Learning from single and combined swaps in a nanobody against GTP cyclohydrolase

The target is GTP cyclohydrolase from Undibacterium; the sequence may be one domain of it. The binder is a nanobody, and residues are numbered straight along each chain as shown, not by an antibody scheme.

Target sequence: MHYFLILVNYIRPLSEVDSHLQAHRDFLKTHYDAGHFLMSGARHPRDGGVILAQAPDVDTVAQWMKHDPFSVASVAEYQIIQWQASMSAAGWPLPEQAV

Starting nanobody, the first running best: QVQLVESGGSLVQPGGSLRLSCAASGRTSGLQVMGWFRQAPGKEREFVAAIYLHSGSTNYADSAKGRFTLSRDNTKNTVYLQMNSLKPDDTAVYYCAASDIYSIRIRPSYMQYWGQGTQVTVSS

The structures and outcomes described here all come from a model's predictions of how the two chains fit together; none has been tested in the laboratory.

Q: Y102 sits in CDR3, the nanobody's third binding loop. Its side chain lies against the target's helix residues V58 and A62 and strand residue I80, and it hydrogen-bonds to the target's D59. Its backbone also pairs with the backbone of I80. What does the swap Y102→N do?

A: The design is predicted to bind far worse, so the starting nanobody remains the running best. The model no longer settles on a reliable placement, so no new contacts can be read for N102. A likely reason is size: asparagine is polar but small, and has no aromatic ring to cover V58, A62 and I80.

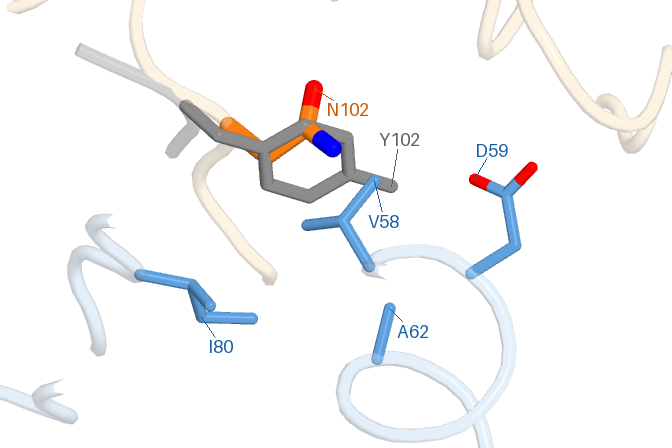
Y102→N in close-up, with the old side chain in gray, the new one in orange and the target's V58, D59, A62 and I80 in blue. Only one of the repeated predictions is pictured each time, with dashes for its possible hydrogen bonds; a bond that most other predictions lack is treated as absent in the text.

Q: The same tyrosine can be exchanged for a long, positively charged residue. Y102 still touches V58, A62 and I80 and bonds to the acidic D59. How does Y102→K fare?

A: It is a far poorer predicted binder, and the running best stays put. Again the predicted docking is too uncertain to give K102 any dependable contacts. Lysine could in principle attract D59, but its charge is probably a poor match for the greasy surface of V58, A62 and I80.

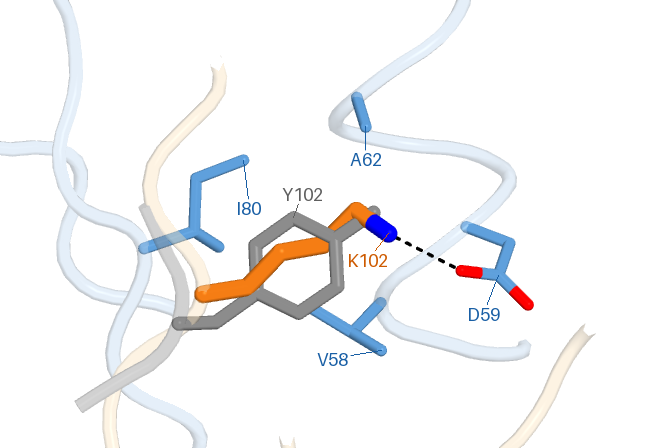
Y102→K in close-up, with the target's V58, D59, A62 and I80.

Q: Now three CDR3 positions change together: Y102→M/I104→F/R107→H. Y102 has the contacts already described. I104 lies against the target's A62, Y78 and I80, and its backbone pairs with that of Y78. R107 reaches the target's strand residue E77, resting against it and forming a salt bridge. What does the combination do?

A: Predicted binding falls sharply, and none of the three swaps is kept. The interface can't be placed with confidence, so the fate of each contact is unknown. Because the swaps arrive together, this design can't say which of them does the harm.

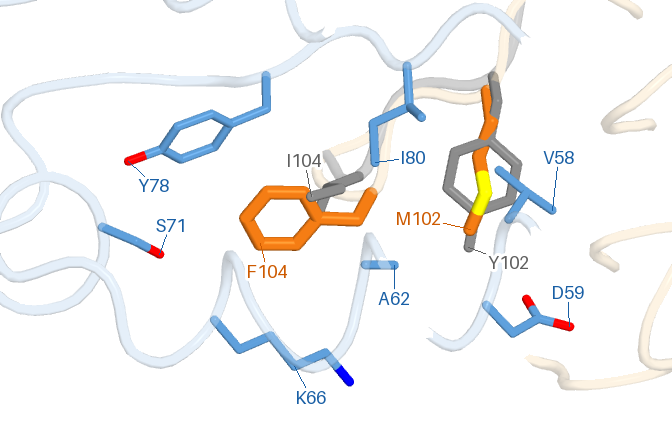
Y102→M and I104→F in close-up, with the target's V58, D59, A62, K66, S71, Y78 and I80.

Q: Y110, near the end of CDR3, hydrogen-bonds to the target's E77 and lies against its neighbor on the same strand, Q79. What follows from Y110→N?

A: This is a far poorer predicted binder than the running best, which is unchanged. No trustworthy position emerges for N110. Asparagine can still form hydrogen bonds, but it is shorter than tyrosine and lacks the ring, so lost reach and surface are a plausible cause.

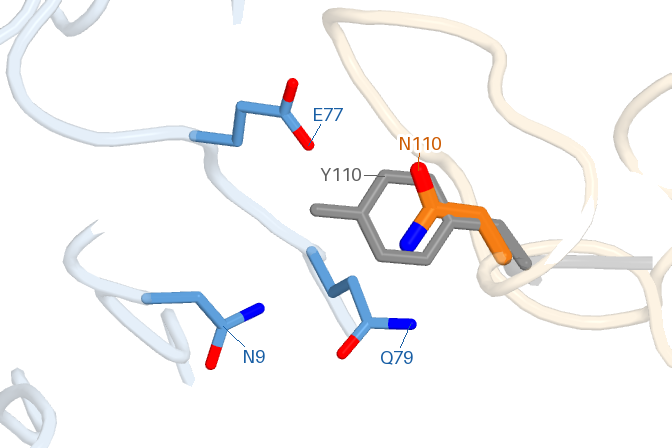
Y110→N in close-up, with the target's N9, E77 and Q79.

Q: R107 is changed on its own this time. In the running best it rests against E77 and holds it through a salt bridge. What does R107→Y do?

A: The design is predicted to bind worse, though not drastically so, and R107 stays. Here the interface remains readable: Y107 still lies against E77 and hydrogen-bonds to it. Elsewhere, the binder's Y110 gains a hydrogen bond to the target's N9, while R105 no longer rests against E77. Tyrosine is neutral, so the likely cost is the loss of a positive charge facing the acidic E77.

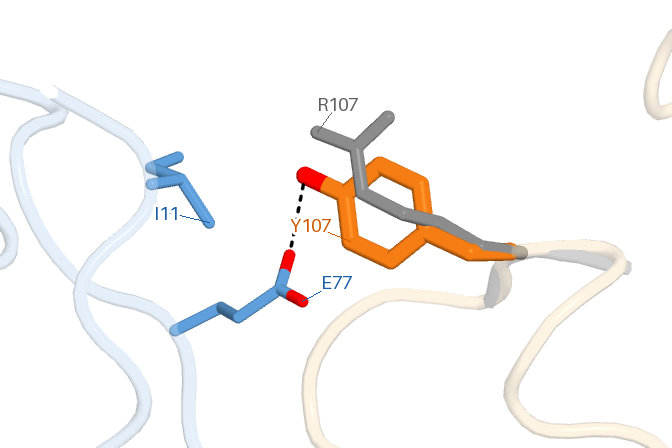
R107→Y in close-up, with the target's I11 and E77.

Q: Back at Y110, which bonds to E77 and covers part of Q79, the next swap brings in a purely greasy side chain. How does Y110→L turn out?

A: Predicted binding is far worse, and the running best holds. The model gives no settled arrangement from which to read L110's contacts. Leucine can't hydrogen-bond through its side chain, so it probably leaves the charged E77 without a partner.

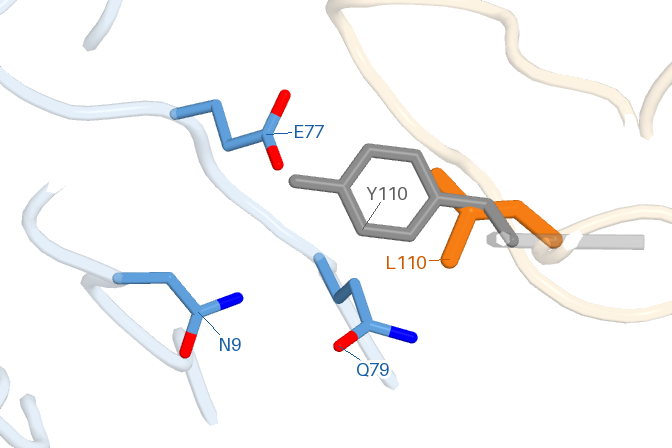
Y110→L in close-up, with the target's N9, E77 and Q79.

Q: S103 lies between Y102 and I104 in CDR3 and makes only slight contact with the target's Y78 and Q79. Threonine keeps the hydroxyl and adds one methyl group. What does S103→T do?

A: It is a poorer predicted binder, so serine is retained. T103 now rests more firmly against Q79, yet that extra contact brings no predicted benefit. The added bulk may be unwelcome at this spot, although the contacts themselves don't show why.

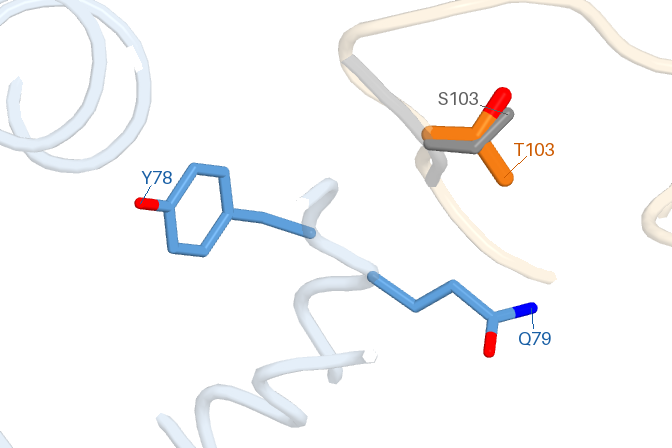
S103→T in close-up, with the target's Y78 and Q79.

Q: Y110 can also be given a negative charge. The residue it bonds to, the target's E77, is itself acidic. What happens with Y110→E?

A: The design is predicted to bind far worse, and the swap is dropped. E110 has no dependable position in the prediction. Two negative charges repel, which makes glutamate an unlikely partner for E77.

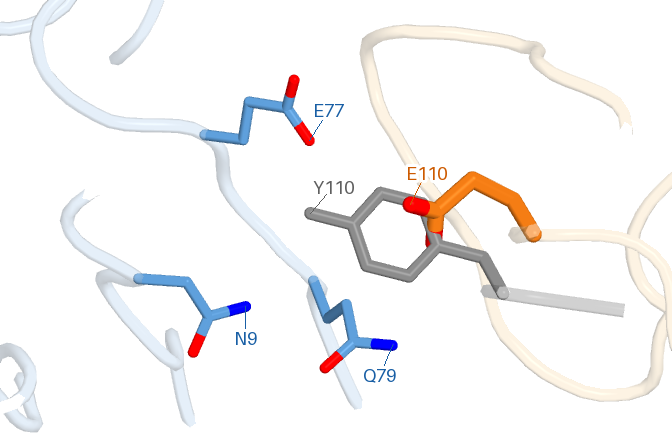
Y110→E in close-up, with the target's N9, E77 and Q79.

Q: Attention moves to CDR2, the second binding loop. S55 just grazes the target's helix residue D59. What does S55→T do?

A: Predicted binding is essentially unchanged, and the running best keeps S55. T55 touches D59 as lightly as serine did. The two side chains are chemically alike and neither leans much on the target, which fits the flat result.

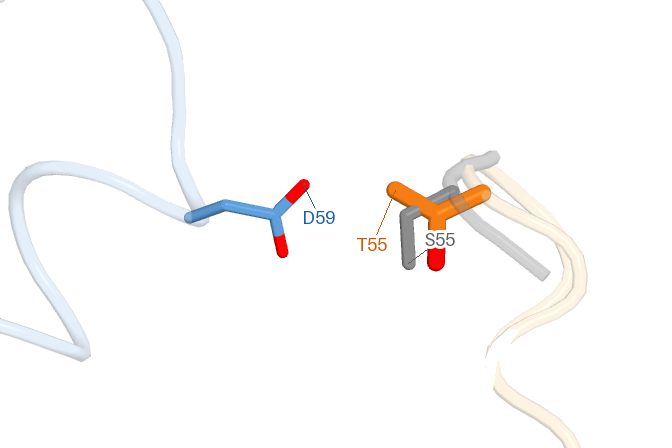
S55→T in close-up, with the target's D59.

Q: Methionine at 102 has appeared only alongside other swaps. Now it stands alone, replacing the tyrosine that covers V58, A62 and I80 and bonds to D59. How does Y102→M do by itself?

A: It is a far poorer predicted binder, and Y102 remains. Once more there is no reliable placement to inspect. Methionine is greasy and fairly long, but it has neither the aromatic ring nor the hydroxyl, so greasiness alone is probably not enough here. This swap is damaging without help, so the earlier combination containing it says little about F104 or H107.

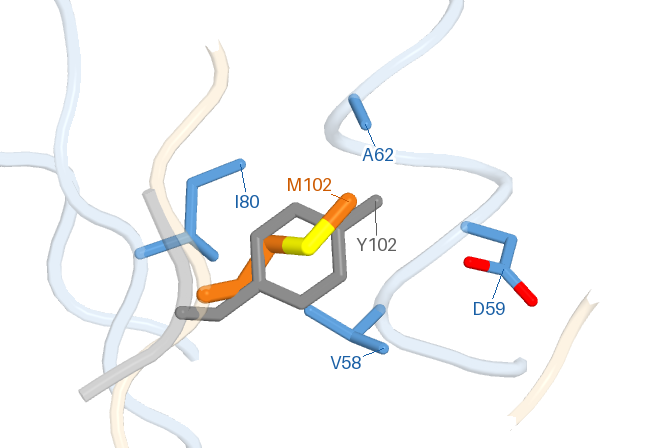
Y102→M in close-up, with the target's V58, D59, A62 and I80.

Q: S103, with its light touch on Y78 and Q79, is now exchanged for a much larger, greasy residue. What does S103→L do?

A: Predicted binding is far worse, and serine stays in the running best. The docked arrangement is no longer confident, so L103's surroundings can't be described. Leucine is bulkier than serine and loses its polarity; either could matter, and size would also fit the milder setback with threonine.

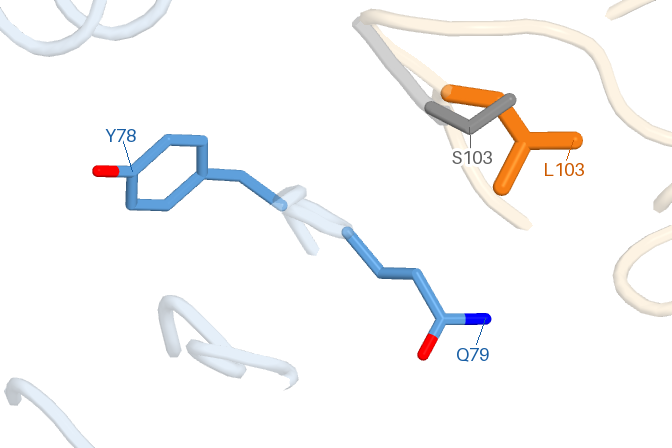
S103→L in close-up, with the target's Y78 and Q79.

Q: H54 is the CDR2 neighbor of S55. In the running best it has no lasting contact with the target. What does H54→S do?

A: The design is predicted to bind better and becomes the new running best, so S54 is carried forward. S54 forms a hydrogen bond to the target's D59, where histidine had no steady partner. A small polar side chain beside an acidic residue is a sensible match, and this new bond probably accounts for at least part of the gain.

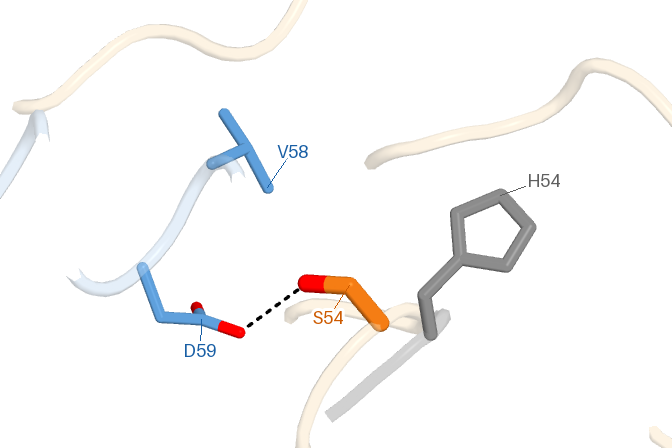
H54→S in close-up, with the target's V58 and D59.

Q: S109 sits just before Y110 in CDR3 and has no steady contact with the target. The next swap puts a long, positively charged side chain there. What does S109→R do?

A: This is a better predicted binder, and R109 joins S54 in the running best. R109 itself only brushes the target's loop residue I11, while the neighboring Y110 now also rests against E77. Those modest changes don't fully explain the improvement; the firmer seat of Y110 is one possible contributor.

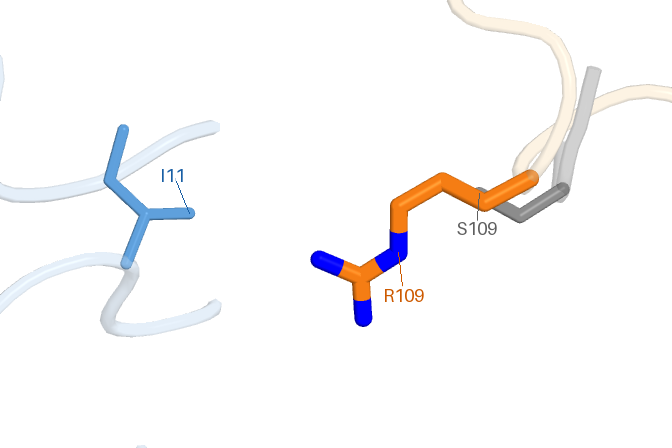
S109→R in close-up, with the target's I11.

Q: Three swaps are now made on the updated running best: Y102→K/R109→S/Y110→W. Y102 keeps its contacts with V58, A62, I80 and D59, R109 brushes I11, and Y110 bonds to E77 while lying against both E77 and Q79. What is the result?

A: The design is predicted to bind far worse, and all three swaps are discarded. No contacts can be read with confidence. Y102→K alone was already just as damaging in the starting design, so it could be enough to explain this result; the effect of W110 stays unknown.

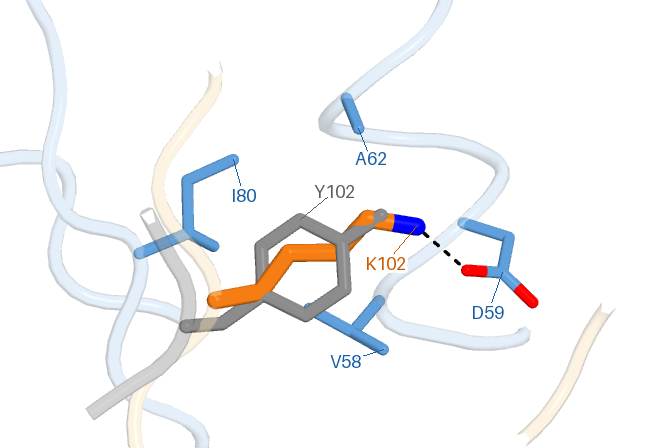
Y102→K in close-up, with the target's V58, D59, A62 and I80.

Q: The next combination is V33→I/I104→L/R105→H. V33, in CDR1, has no steady target contact. I104 lies against the target's A62, M65, K66, Y78 and I80, with its backbone paired to that of Y78. R105 rests against E77. What do these swaps do together?

A: The design is predicted to bind better, and all three swaps enter the running best. I33 still has no steady contact, L104 keeps every contact of the isoleucine, and H105 still rests against E77. The visible addition is elsewhere: R109 now forms a salt bridge with E77. That attraction may help, but the credit can't be divided among the three swaps.

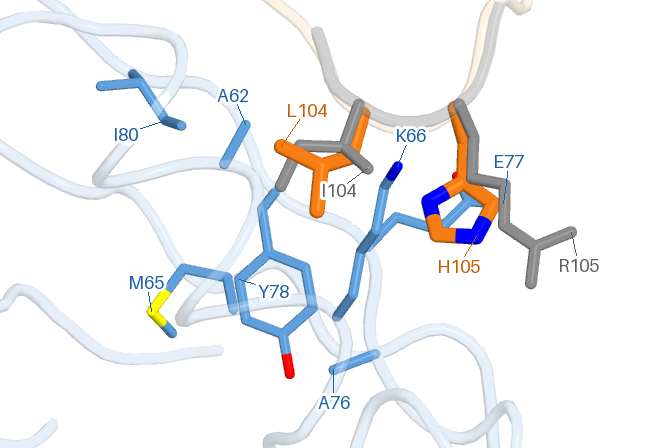
I104→L and R105→H in close-up, with the target's A62, M65, K66, A76, E77, Y78 and I80.

Q: Another group of swaps follows: I101→S/L104→F/Y110→H. I101 lies against the target's strand residues Q79 and I81. L104 covers A62, M65, K66, Y78 and I80, and Y110 bonds to E77 and rests against E77 and Q79. How does this design compare?

A: It is a far poorer predicted binder, and the running best is unchanged. The placement is too uncertain to follow any of the contacts. Losing the greasy side chain at 101 could plausibly hurt, but the design doesn't separate that from the changes at 104 and 110.

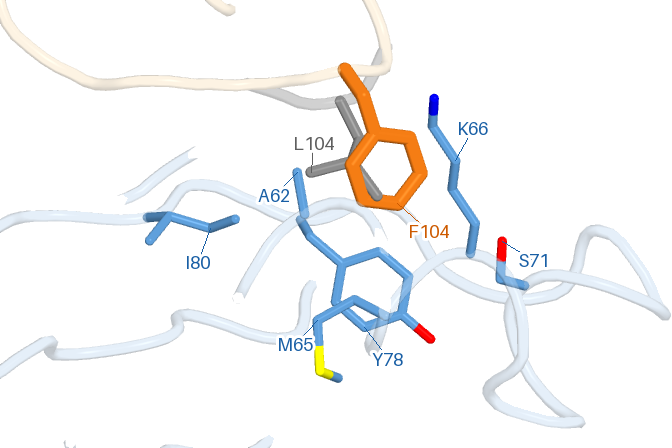
L104→F in close-up, with the target's A62, M65, K66, S71, Y78 and I80.

Q: Y110 is changed alone again, this time to a positively charged residue. The tyrosine bonds to E77 and lies against E77 and Q79. What does Y110→K do?

A: Predicted binding is far worse, so Y110 stays. K110 does form a salt bridge with E77, but its contact with Q79 is gone. Farther along, I101 no longer touches I81 and L104 no longer touches I80. The charge pair evidently doesn't make up for the rest, probably because lysine lacks the tyrosine's broad aromatic face.

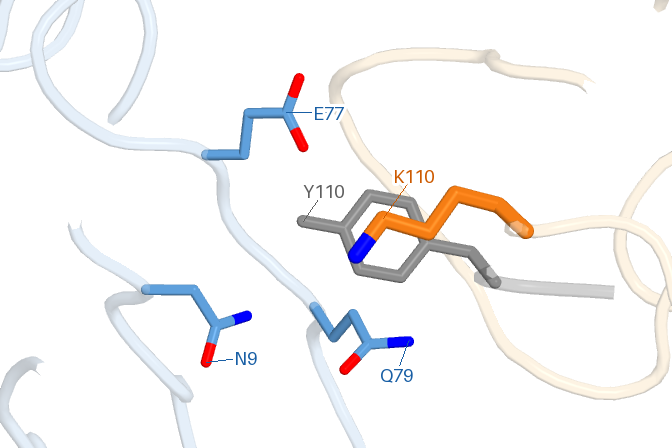
Y110→K in close-up, with the target's N9, E77 and Q79.

The overall best is the running best that carries V33→I, H54→S, I104→L, R105→H and S109→R. It is predicted to bind far better than the starting nanobody, with a confidently placed interface.

Final nanobody: QVQLVESGGSLVQPGGSLRLSCAASGRTSGLQIMGWFRQAPGKEREFVAAIYLSSGSTNYADSAKGRFTLSRDNTKNTVYLQMNSLKPDDTAVYYCAASDIYSLHIRPRYMQYWGQGTQVTVSS

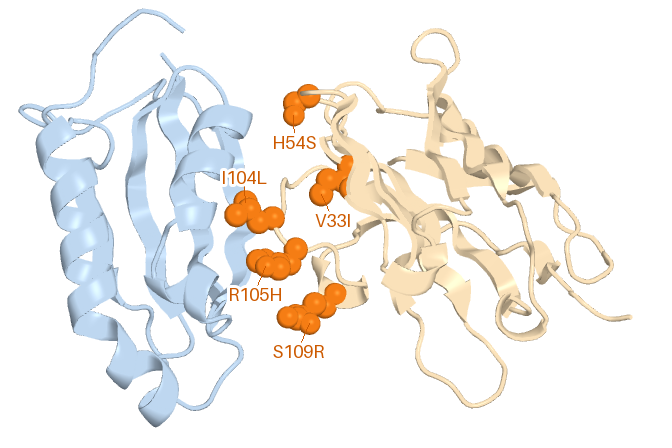
The whole final complex, with the target in pale blue, the binder in pale orange and the side chains that differ from the start as orange spheres.

What the predictions favor is a CDR3 that lies along the target's strand from E77 to I81 and reaches the nearby helix. At 102 they favor tyrosine: asparagine, lysine and methionine each fail badly alone. The ring's cover over V58, A62 and I80 seems to matter most, since the bond to D59 is no longer seen in the final design. At 110 they again favor tyrosine, which combines a ring with a hydrogen bond to E77; asparagine, leucine, glutamate and lysine all fall far short, while tryptophan and histidine were tried only in combinations.

Around the acidic E77, positive charge looks useful at 107 and 109, but it does not replace the tyrosine at 110. At 104, a greasy isoleucine or leucine fits against A62, M65, K66, Y78 and I80; phenylalanine appears only in failing combinations, so its own effect is open. I101 covers Q79 and I81, and its replacement by serine was likewise never isolated.

Position 103 is best kept small, as threonine is predicted to be worse and leucine much worse. In CDR2, a serine at 54 suits D59, while 55 tolerates serine or threonine. The gain from I33, L104 and H105 belongs to the group, not to any one of them. The clearest things to avoid are losing either key tyrosine, adding bulk at 103, and setting a negative charge at 110 against E77.